The target is a toxin from Novosphingobium, or possibly one domain of it. The site is a largely helical surface, edged by a strand, that mixes hydrophobic and charged side chains.

Target sequence: MRAKCCGKSPKSAAPGVPRIVLSRAARRDLVEIFEYGEAEFGAAAADAYSDAIEERFDRLVDHPLIGEAKDSWGEGVRQLPCNRHRIIYRVLGDTVRIIRILHHSRDVQKYLKT

The binder is an antibody Fv, numbered sequentially along each chain. Residues labelled heavy or light belong to the binder.

Starting sequences: VH: QVQLVQSGAEVKKPGASVKVSCKASGYTFTDYNIHWVRQAPGQGLEWMGYINPNSGDTKYAQNFQDRVTMTRDTSISTAYMELSRLRSDDTAVYYCARDRFPSLFSIWFAYWGQGTTVTVSS VL: DIVMSQSPSSLSASVGDRVTITCKSSQSVLSKRGIINALAWYQQKPGKSPKLLIYWADLVESGVPDRFSGSGSGTDFTLTISSLQPEDFATYYCQQSYSGITFGQGTKLEIK

Predicted structure:
Amino acid sequence: MRAKCCGKSPKSAAPGVPRIVLSRAARRDLVEIFEYGEAEFGAAAADAYSDAIEERFDRLVDHPLIGEAKDSWGEGVRQLPCNRHRIIYRVLGDTVRIIRILHHSRDVQKYLKT
Amino acid sequence: QVQLVQSGAEVKKPGASVKVSCKASGYTFTDYNIHWVRQAPGQGLEWMGYINPNSGDTKYAQNFQDRVTMTRDTSISTAYMELSRLRSDDTAVYYCARDRFPSLFSIWFAYWGQGTTVTVSS
Amino acid sequence: DIVMSQSPSSLSASVGDRVTITCKSSQSVLSKRGIINALAWYQQKPGKSPKLLIYWADLVESGVPDRFSGSGSGTDFTLTISSLQPEDFATYYCQQSYSGITFGQGTKLEIK
């Protein structure tokens, strides 16, 4: 039985935890998700759905590496599910960059081509 | 279509009160806050406060705190702004506006009433 | 209160010109999580209600001509009109909603 290598558990986050930055495309994805939900299910349901996505952002601030690694989509790319969507992101130094927020049925590699 | 239709122009004397109405249509009235913004002649825009139509909760800008009352009547989807102890420098166009999203995460006004001119003169 | 300072206060320009209007906030309007800049731009023509042009600093509202764009982050923001049209005569306002709601003092754009 080997103890875990490499020392201490992480301490609680200090002031200056990693920022989250949303790409322009990801910010547009948020707007489209809300507008779709508002049209189909009403504003209260759309707001609750958007709140769930924002709660995932809070988790990413605290634990940037909790999403599944998806290096096949691009170097350093990760995904974190939220209901029917995936948050596609990378960690760049102290910053979590949200690349897209895509419905789980979409081909992510197609939407990440630049 | 989202519409905000305001009551007509008012002429008041100093010391009086004015109550401006804002009737909403095209959406669920209780799902979005109603804000009030005024504009004195030749001047910029000044935020006065908001009401949450579901709860009736209000927040007022500090310089209006002791003179403004915002209310609503959910049965007719109408918000009201009442300004008391009017002074000549309260002469302005008063707008109601709805926020774009129901959350307070970030607020901007995609939907505005047509404005209500309030003139305060002796 | 967050003070929003616009520059210039007024300007005159010719049809076809590229116009740039700046807005500076007294403190950052980037959200606590760093997700969005709580900054919007409005156009107001005489006798009319303000019209939303740009939200979240650089997202263009539906129905707004593509010659309008926004940029910037934190404290420094820019509205750009790439090719000025006669109907763009108006006063332009920035607005923050990070802490309370305040507007810039306005920039009056005169065509000529």

All structures and outcomes here come from computation, with nothing measured by experiment.

## Trial 1

The binder bearing glutamate in place of light Asp58 and glutamine in place of light Val60 is predicted to engage the target far less tightly than the start. Light Asp58 forms a salt bridge with target Arg27, while light Val60 has no steady contact. The longer acid may fit poorly, but the variant cannot be placed reliably.

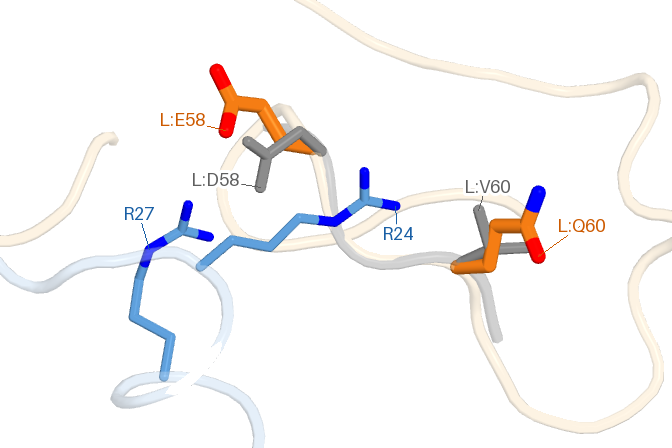
Light Glu58 and Gln60 (orange, old side chains gray) are overlaid on the earlier pose by target Arg24 and Arg27 (blue). Here and below, any dashes link polar atoms that lie close in one sampled model; only those that persist from model to model count as bonds in the text.

## Trial 2

Here lysines in place of heavy Arg100 and heavy Pro102 sharply lower predicted binding. The arginine pairs with target Glu35, and the proline rests against target Phe34. Losing proline may loosen the loop, though the new arrangement is uncertain.

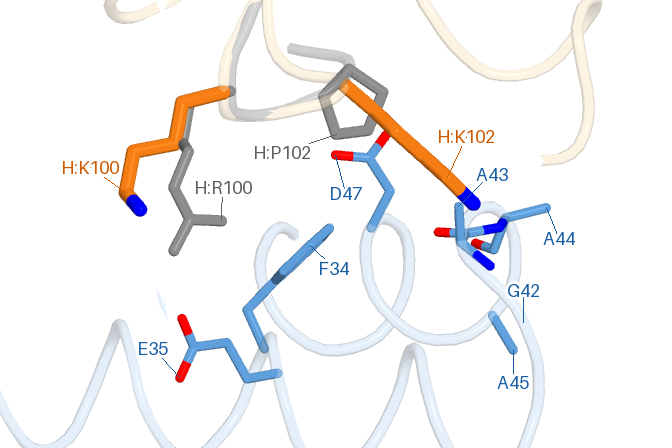
Heavy Lys100 and Lys102 are overlaid on the earlier pose by target Phe34 and Glu35.

## Trial 3

With phenylalanine in place of light Gly34, arginine in place of light Tyr55 and serine in place of light Trp56, the binder is expected to badly underperform the running best. No dependable pose emerges. Both original aromatics cover target Val31, and the tryptophan also meets target Arg27 and Leu30, so lost hydrophobic packing is a plausible cause.

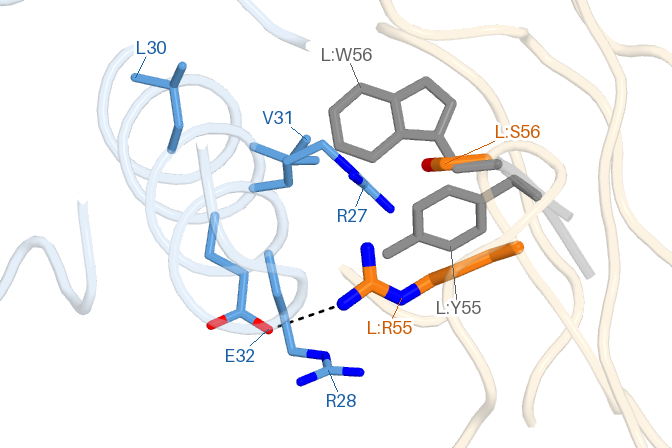
Light Arg55 and Ser56 appear with target Arg27, Leu30 and Val31.

## Trial 4

With methionine in place of light Ile35 and tyrosine in place of light Asp58, the design is modelled as a much inferior binder. Its placement is unresolved. The isoleucine lies against target Leu22 and Phe57, and neutral tyrosine cannot reproduce the aspartate's salt bridge to target Arg27.

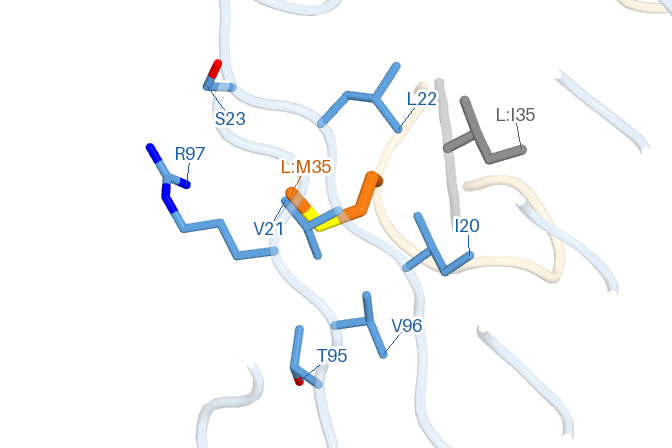
Light Met35 is overlaid on the earlier pose by target Ile20 and Leu22.

## Trial 5

After putting arginine in place of heavy Phe105 and aspartate in place of light Leu59, the binder shows a large loss in computed affinity. The phenylalanine contacts target Glu54, and the leucine lies along target Arg24 and Arg27. Both new charges look complementary, so without a reliable pose the loss is unexplained.

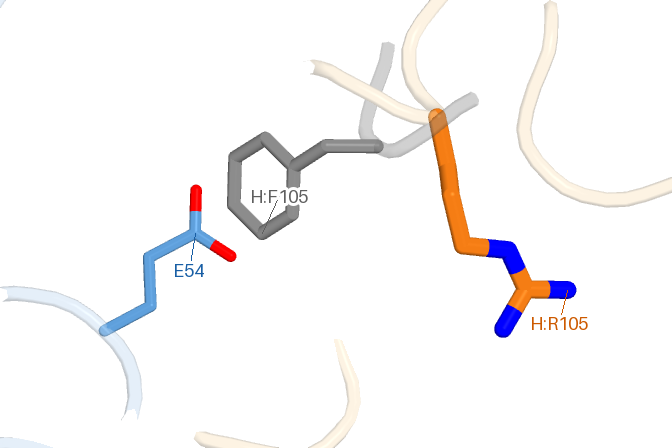
Heavy Arg105 is overlaid on the earlier pose by target Glu54.

## Trial 6

The variant with leucine in place of heavy Arg100 and tyrosine in place of light Ile35 is predicted to bind far worse. Leucine cannot pair with target Glu35, and tyrosine adds bulk near target Leu22 and Phe57. The pose is uncertain, and the effects cannot be separated.

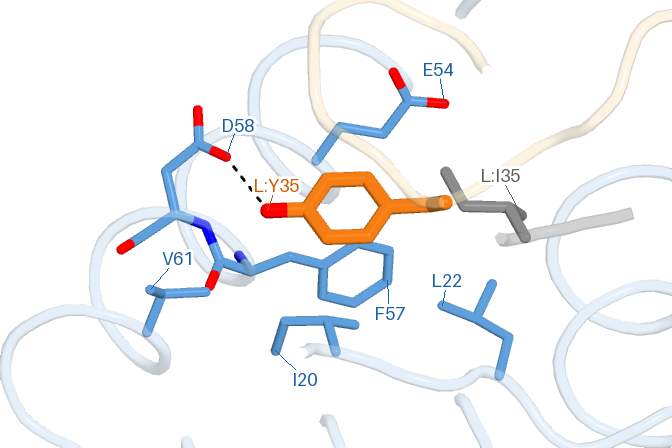
Light Tyr35 appears with target Ile20, Leu22 and Phe57.

## Trial 7

The binder bearing lysine in place of heavy Arg100 and arginine in place of light Ile36 is expected to engage far less tightly than the running best. No clear pose results. The isoleucine grazes target Arg27, so an arginine there may be repelled.

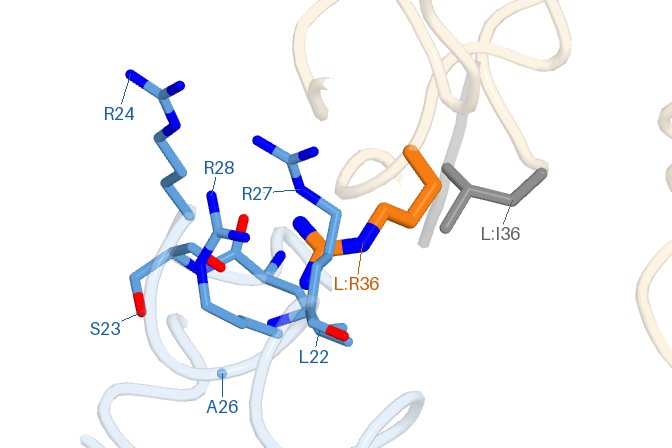
Light Arg36 is overlaid on the earlier pose by target Arg24, Arg27 and Arg28.

## Trial 8

Here leucine in place of light Gly34 and tyrosine in place of light Ile35 raise predicted binding. Glycine only brushes target Ile20 and Val21, whereas leucine packs against target Glu54. Light position 35 trades target Leu22 and Phe57 for Ile20. The added surface seems to outweigh two lost contacts, heavy Phe105 with target Glu54 and light Arg33 with target Asp58. Both mutations carry forward.

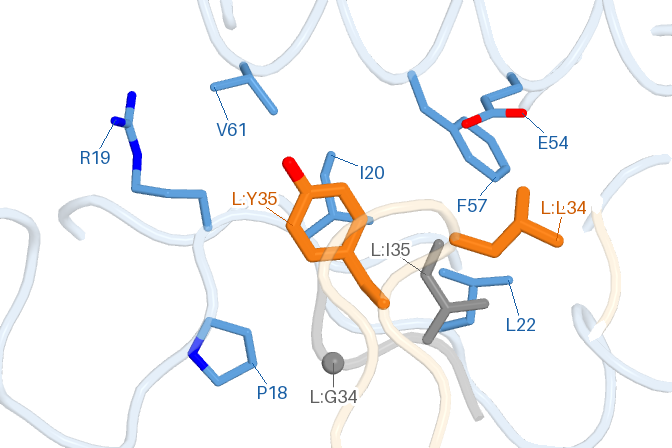
Light Leu34 and Tyr35 appear with target Ile20, Glu54 and Phe57.

## Trial 9

As long as it includes glutamate in place of light Trp56 and aspartate in place of light Leu59, the binder is predicted to trail the running best by far. It has no trustworthy pose. Although target Arg27 and Arg28 are nearby, acids probably cannot replace the tryptophan's packing over target Leu30 and Val31.

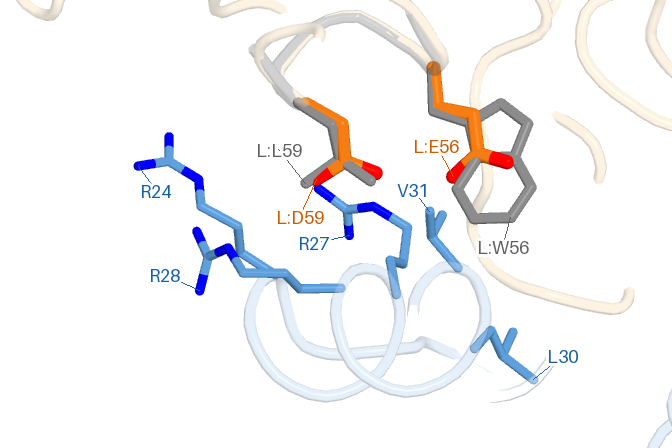
Light Glu56 and Asp59 are overlaid on the earlier pose by target Arg27, Arg28 and Val31.

## Trial 10

With glutamate in place of heavy Tyr50 and leucine in place of light Tyr55, the design is modelled as a superior binder. Heavy position 50 has no steady contact either way, and light Leu55 gives up target Val31, merely grazing target Arg27. The gain may come indirectly from a shifted pose, in which heavy Phe105 reaches target Leu30, light Leu34 moves to target Ile20, and light Arg33 regains target Asp58. Both mutations are kept.

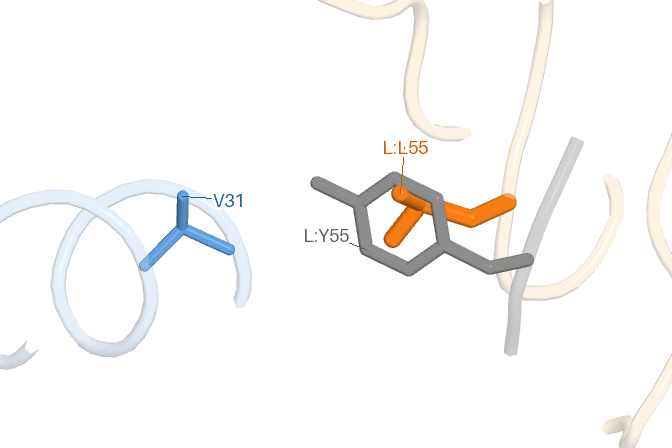
Light Leu55 appears with target Val31.

## Trial 11

With lysine in place of heavy Tyr32, isoleucine in place of heavy Leu104 and tryptophan in place of light Tyr35, the binder shows a loss in computed affinity. The isoleucine stays peripheral, and the tryptophan retains target Arg19 and Val21. The lysine, however, loses a hydrogen bond to target Glu38 and packing against target Ala43, while heavy Ser103 loses its hydrogen bond to target Asp47. A new salt bridge from heavy Arg98 to target Glu38 apparently fails to compensate.

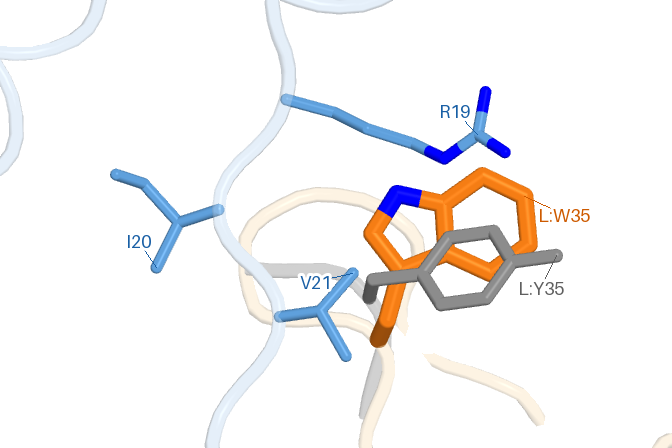
Light Trp35 appears with target Arg19, Ile20 and Val21.

## Trial 12

The variant with tryptophan in place of heavy Tyr32, aspartate in place of heavy Asn33 and leucine in place of light Tyr35 is predicted to bind far worse. The leucine retains target Arg19 and Val21, and the aspartate skims target Lys4. The tryptophan contacts target Phe34 and Ala43 but loses the hydrogen bond to target Glu38, and light Arg33 loses its salt bridge to target Glu54. These polar losses may be responsible.

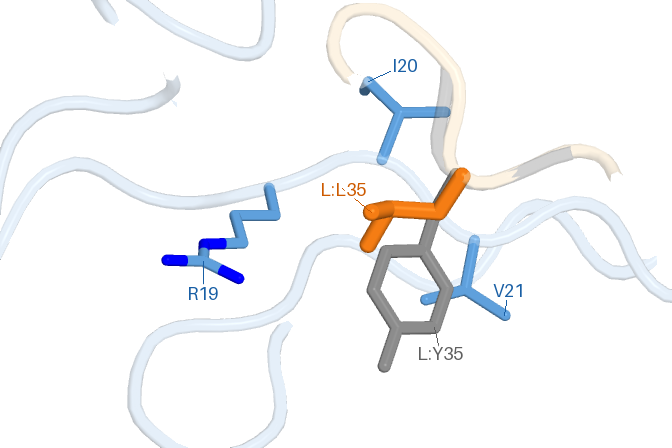
Light Leu35 appears with target Arg19, Ile20 and Val21.

## Trial 13

The binder bearing glycine in place of light Leu34 and tyrosine in place of light Leu55 is expected to engage far less tightly than the running best. Tyrosine recovers target Val31, but glycine forfeits the leucine's packing against target Ile20, Leu22 and Phe57. Light Tyr35 moves onto that patch, apparently without making up the loss, and heavy Phe105 leaves target Leu30.

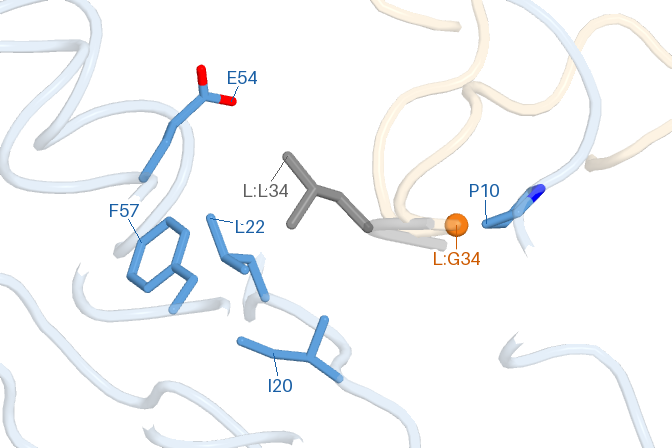
Light Gly34 appears with target Ile20, Leu22 and Phe57.

## Trial 14

Here lysine in place of heavy Arg100 and glycine in place of light Leu34 lower predicted binding. Lysine preserves the salt bridge to target Glu35, while glycine only brushes target Leu22. Lost hydrophobic packing seems the likelier cause.

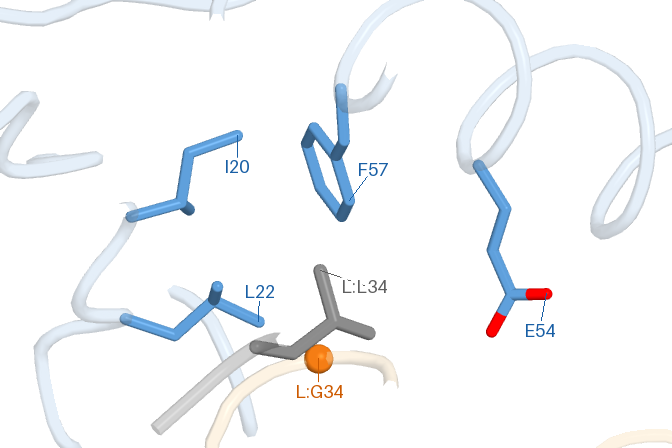
Light Gly34 appears with target Ile20, Leu22, Glu54 and Phe57.

## Trial 15

With leucine in place of heavy Pro102 and glycine in place of light Leu34, the binder is expected to underperform the running best. Heavy Leu102 keeps target Phe34 and Asp47 and adds target Ala43. Glycine again leaves the hydrophobic patch to light Tyr35, which suggests that light Leu34 matters, though it is not changed alone.

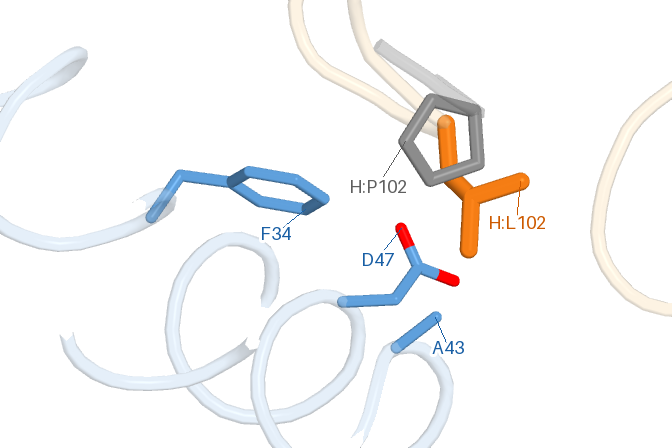
Heavy Leu102 appears with target Phe34, Ala43 and Asp47.

## Trial 16

With asparagine in place of heavy Arg100 and aspartate in place of light Leu34, the design is modelled as a much inferior binder. Its pose is undetermined. Asparagine lacks the charge to pair with target Glu35, and aspartate probably suits neither the hydrophobic patch nor nearby target Glu54.

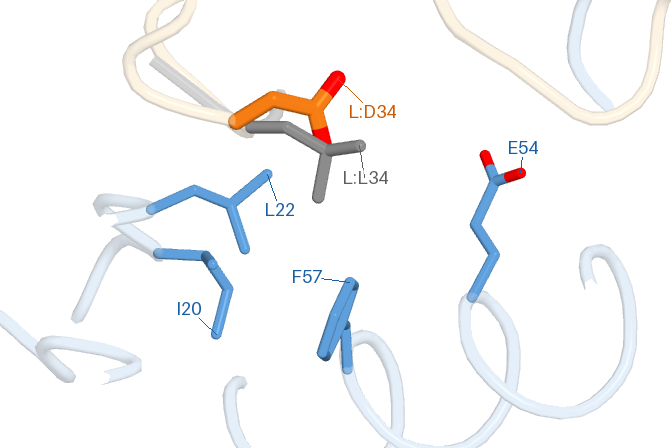
Light Asp34 is overlaid on the earlier pose by target Ile20, Glu54 and Phe57.

## Trial 17

With arginine in place of heavy Phe105, glutamate in place of heavy Trp108 and tyrosine in place of light Leu55, the binder shows a gain in computed affinity. The phenylalanine lies against target Leu30 and Glu54. In a shifted pose, the arginine forms salt bridges with target Asp47, Asp51 and Glu54, and hydrogen bonds to target Ser50 and the Asp47 backbone.

Light Tyr55 regains target Val31, heavy Phe101 moves from target Val31 and Phe34 to Glu35 and Glu38, and heavy position 108 still has no steady contact. Charge pairing plausibly helps, but the same arginine appears in trial 5, so the accompanying mutations probably matter. All three mutations are kept.

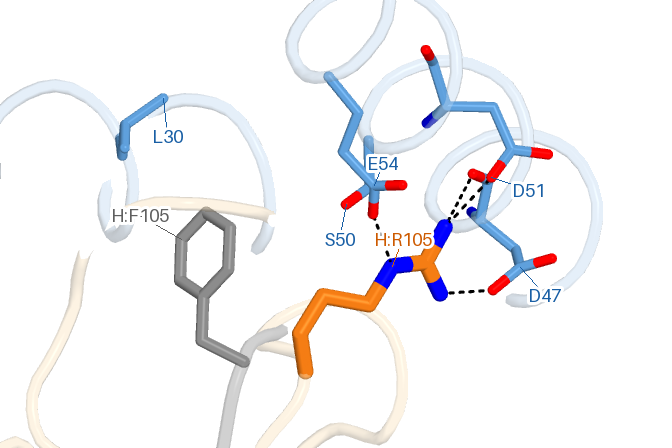
Heavy Arg105 appears with target Asp47, Ser50, Asp51 and Glu54.

## Final design

The trial 17 variant is the overall best, with far better predicted binding than the start. It carries heavy Glu50, Arg105 and Glu108, plus light Leu34 and Tyr35.

Final sequences: VH: QVQLVQSGAEVKKPGASVKVSCKASGYTFTDYNIHWVRQAPGQGLEWMGEINPNSGDTKYAQNFQDRVTMTRDTSISTAYMELSRLRSDDTAVYYCARDRFPSLRSIEFAYWGQGTTVTVSS VL: DIVMSQSPSSLSASVGDRVTITCKSSQSVLSKRLYINALAWYQQKPGKSPKLLIYWADLVESGVPDRFSGSGSGTDFTLTISSLQPEDFATYYCQQSYSGITFGQGTKLEIK

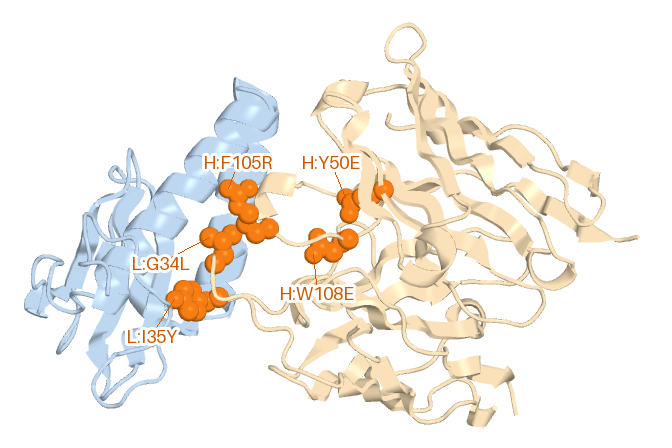
The final complex shows the target in pale blue, the binder in pale orange and the changed side chains as orange spheres.

The predictions favor hydrophobic packing bordered by matched charges. Leucine at light 34 and tyrosine at light 35 together cover target Ile20, Phe34, Ile53 and Phe57. Aromatics at light 55 and 56 cover target Val31, although leucine is tolerated at light 55. Positive side chains suit heavy 100, heavy 105 and light 33, which face the target's acids. Aspartate at light 58 pairs with target Arg27, and tyrosine at heavy 32 hydrogen bonds to target Glu38.

Because every trial combines mutations, the cautions are inferences. The predictions disfavor glycine or aspartate at light 34, small polar or acidic residues at light 56, aspartate at light 59, arginine at light 36, and replacements that give up the polar links to target Arg27, Glu35 or Glu38.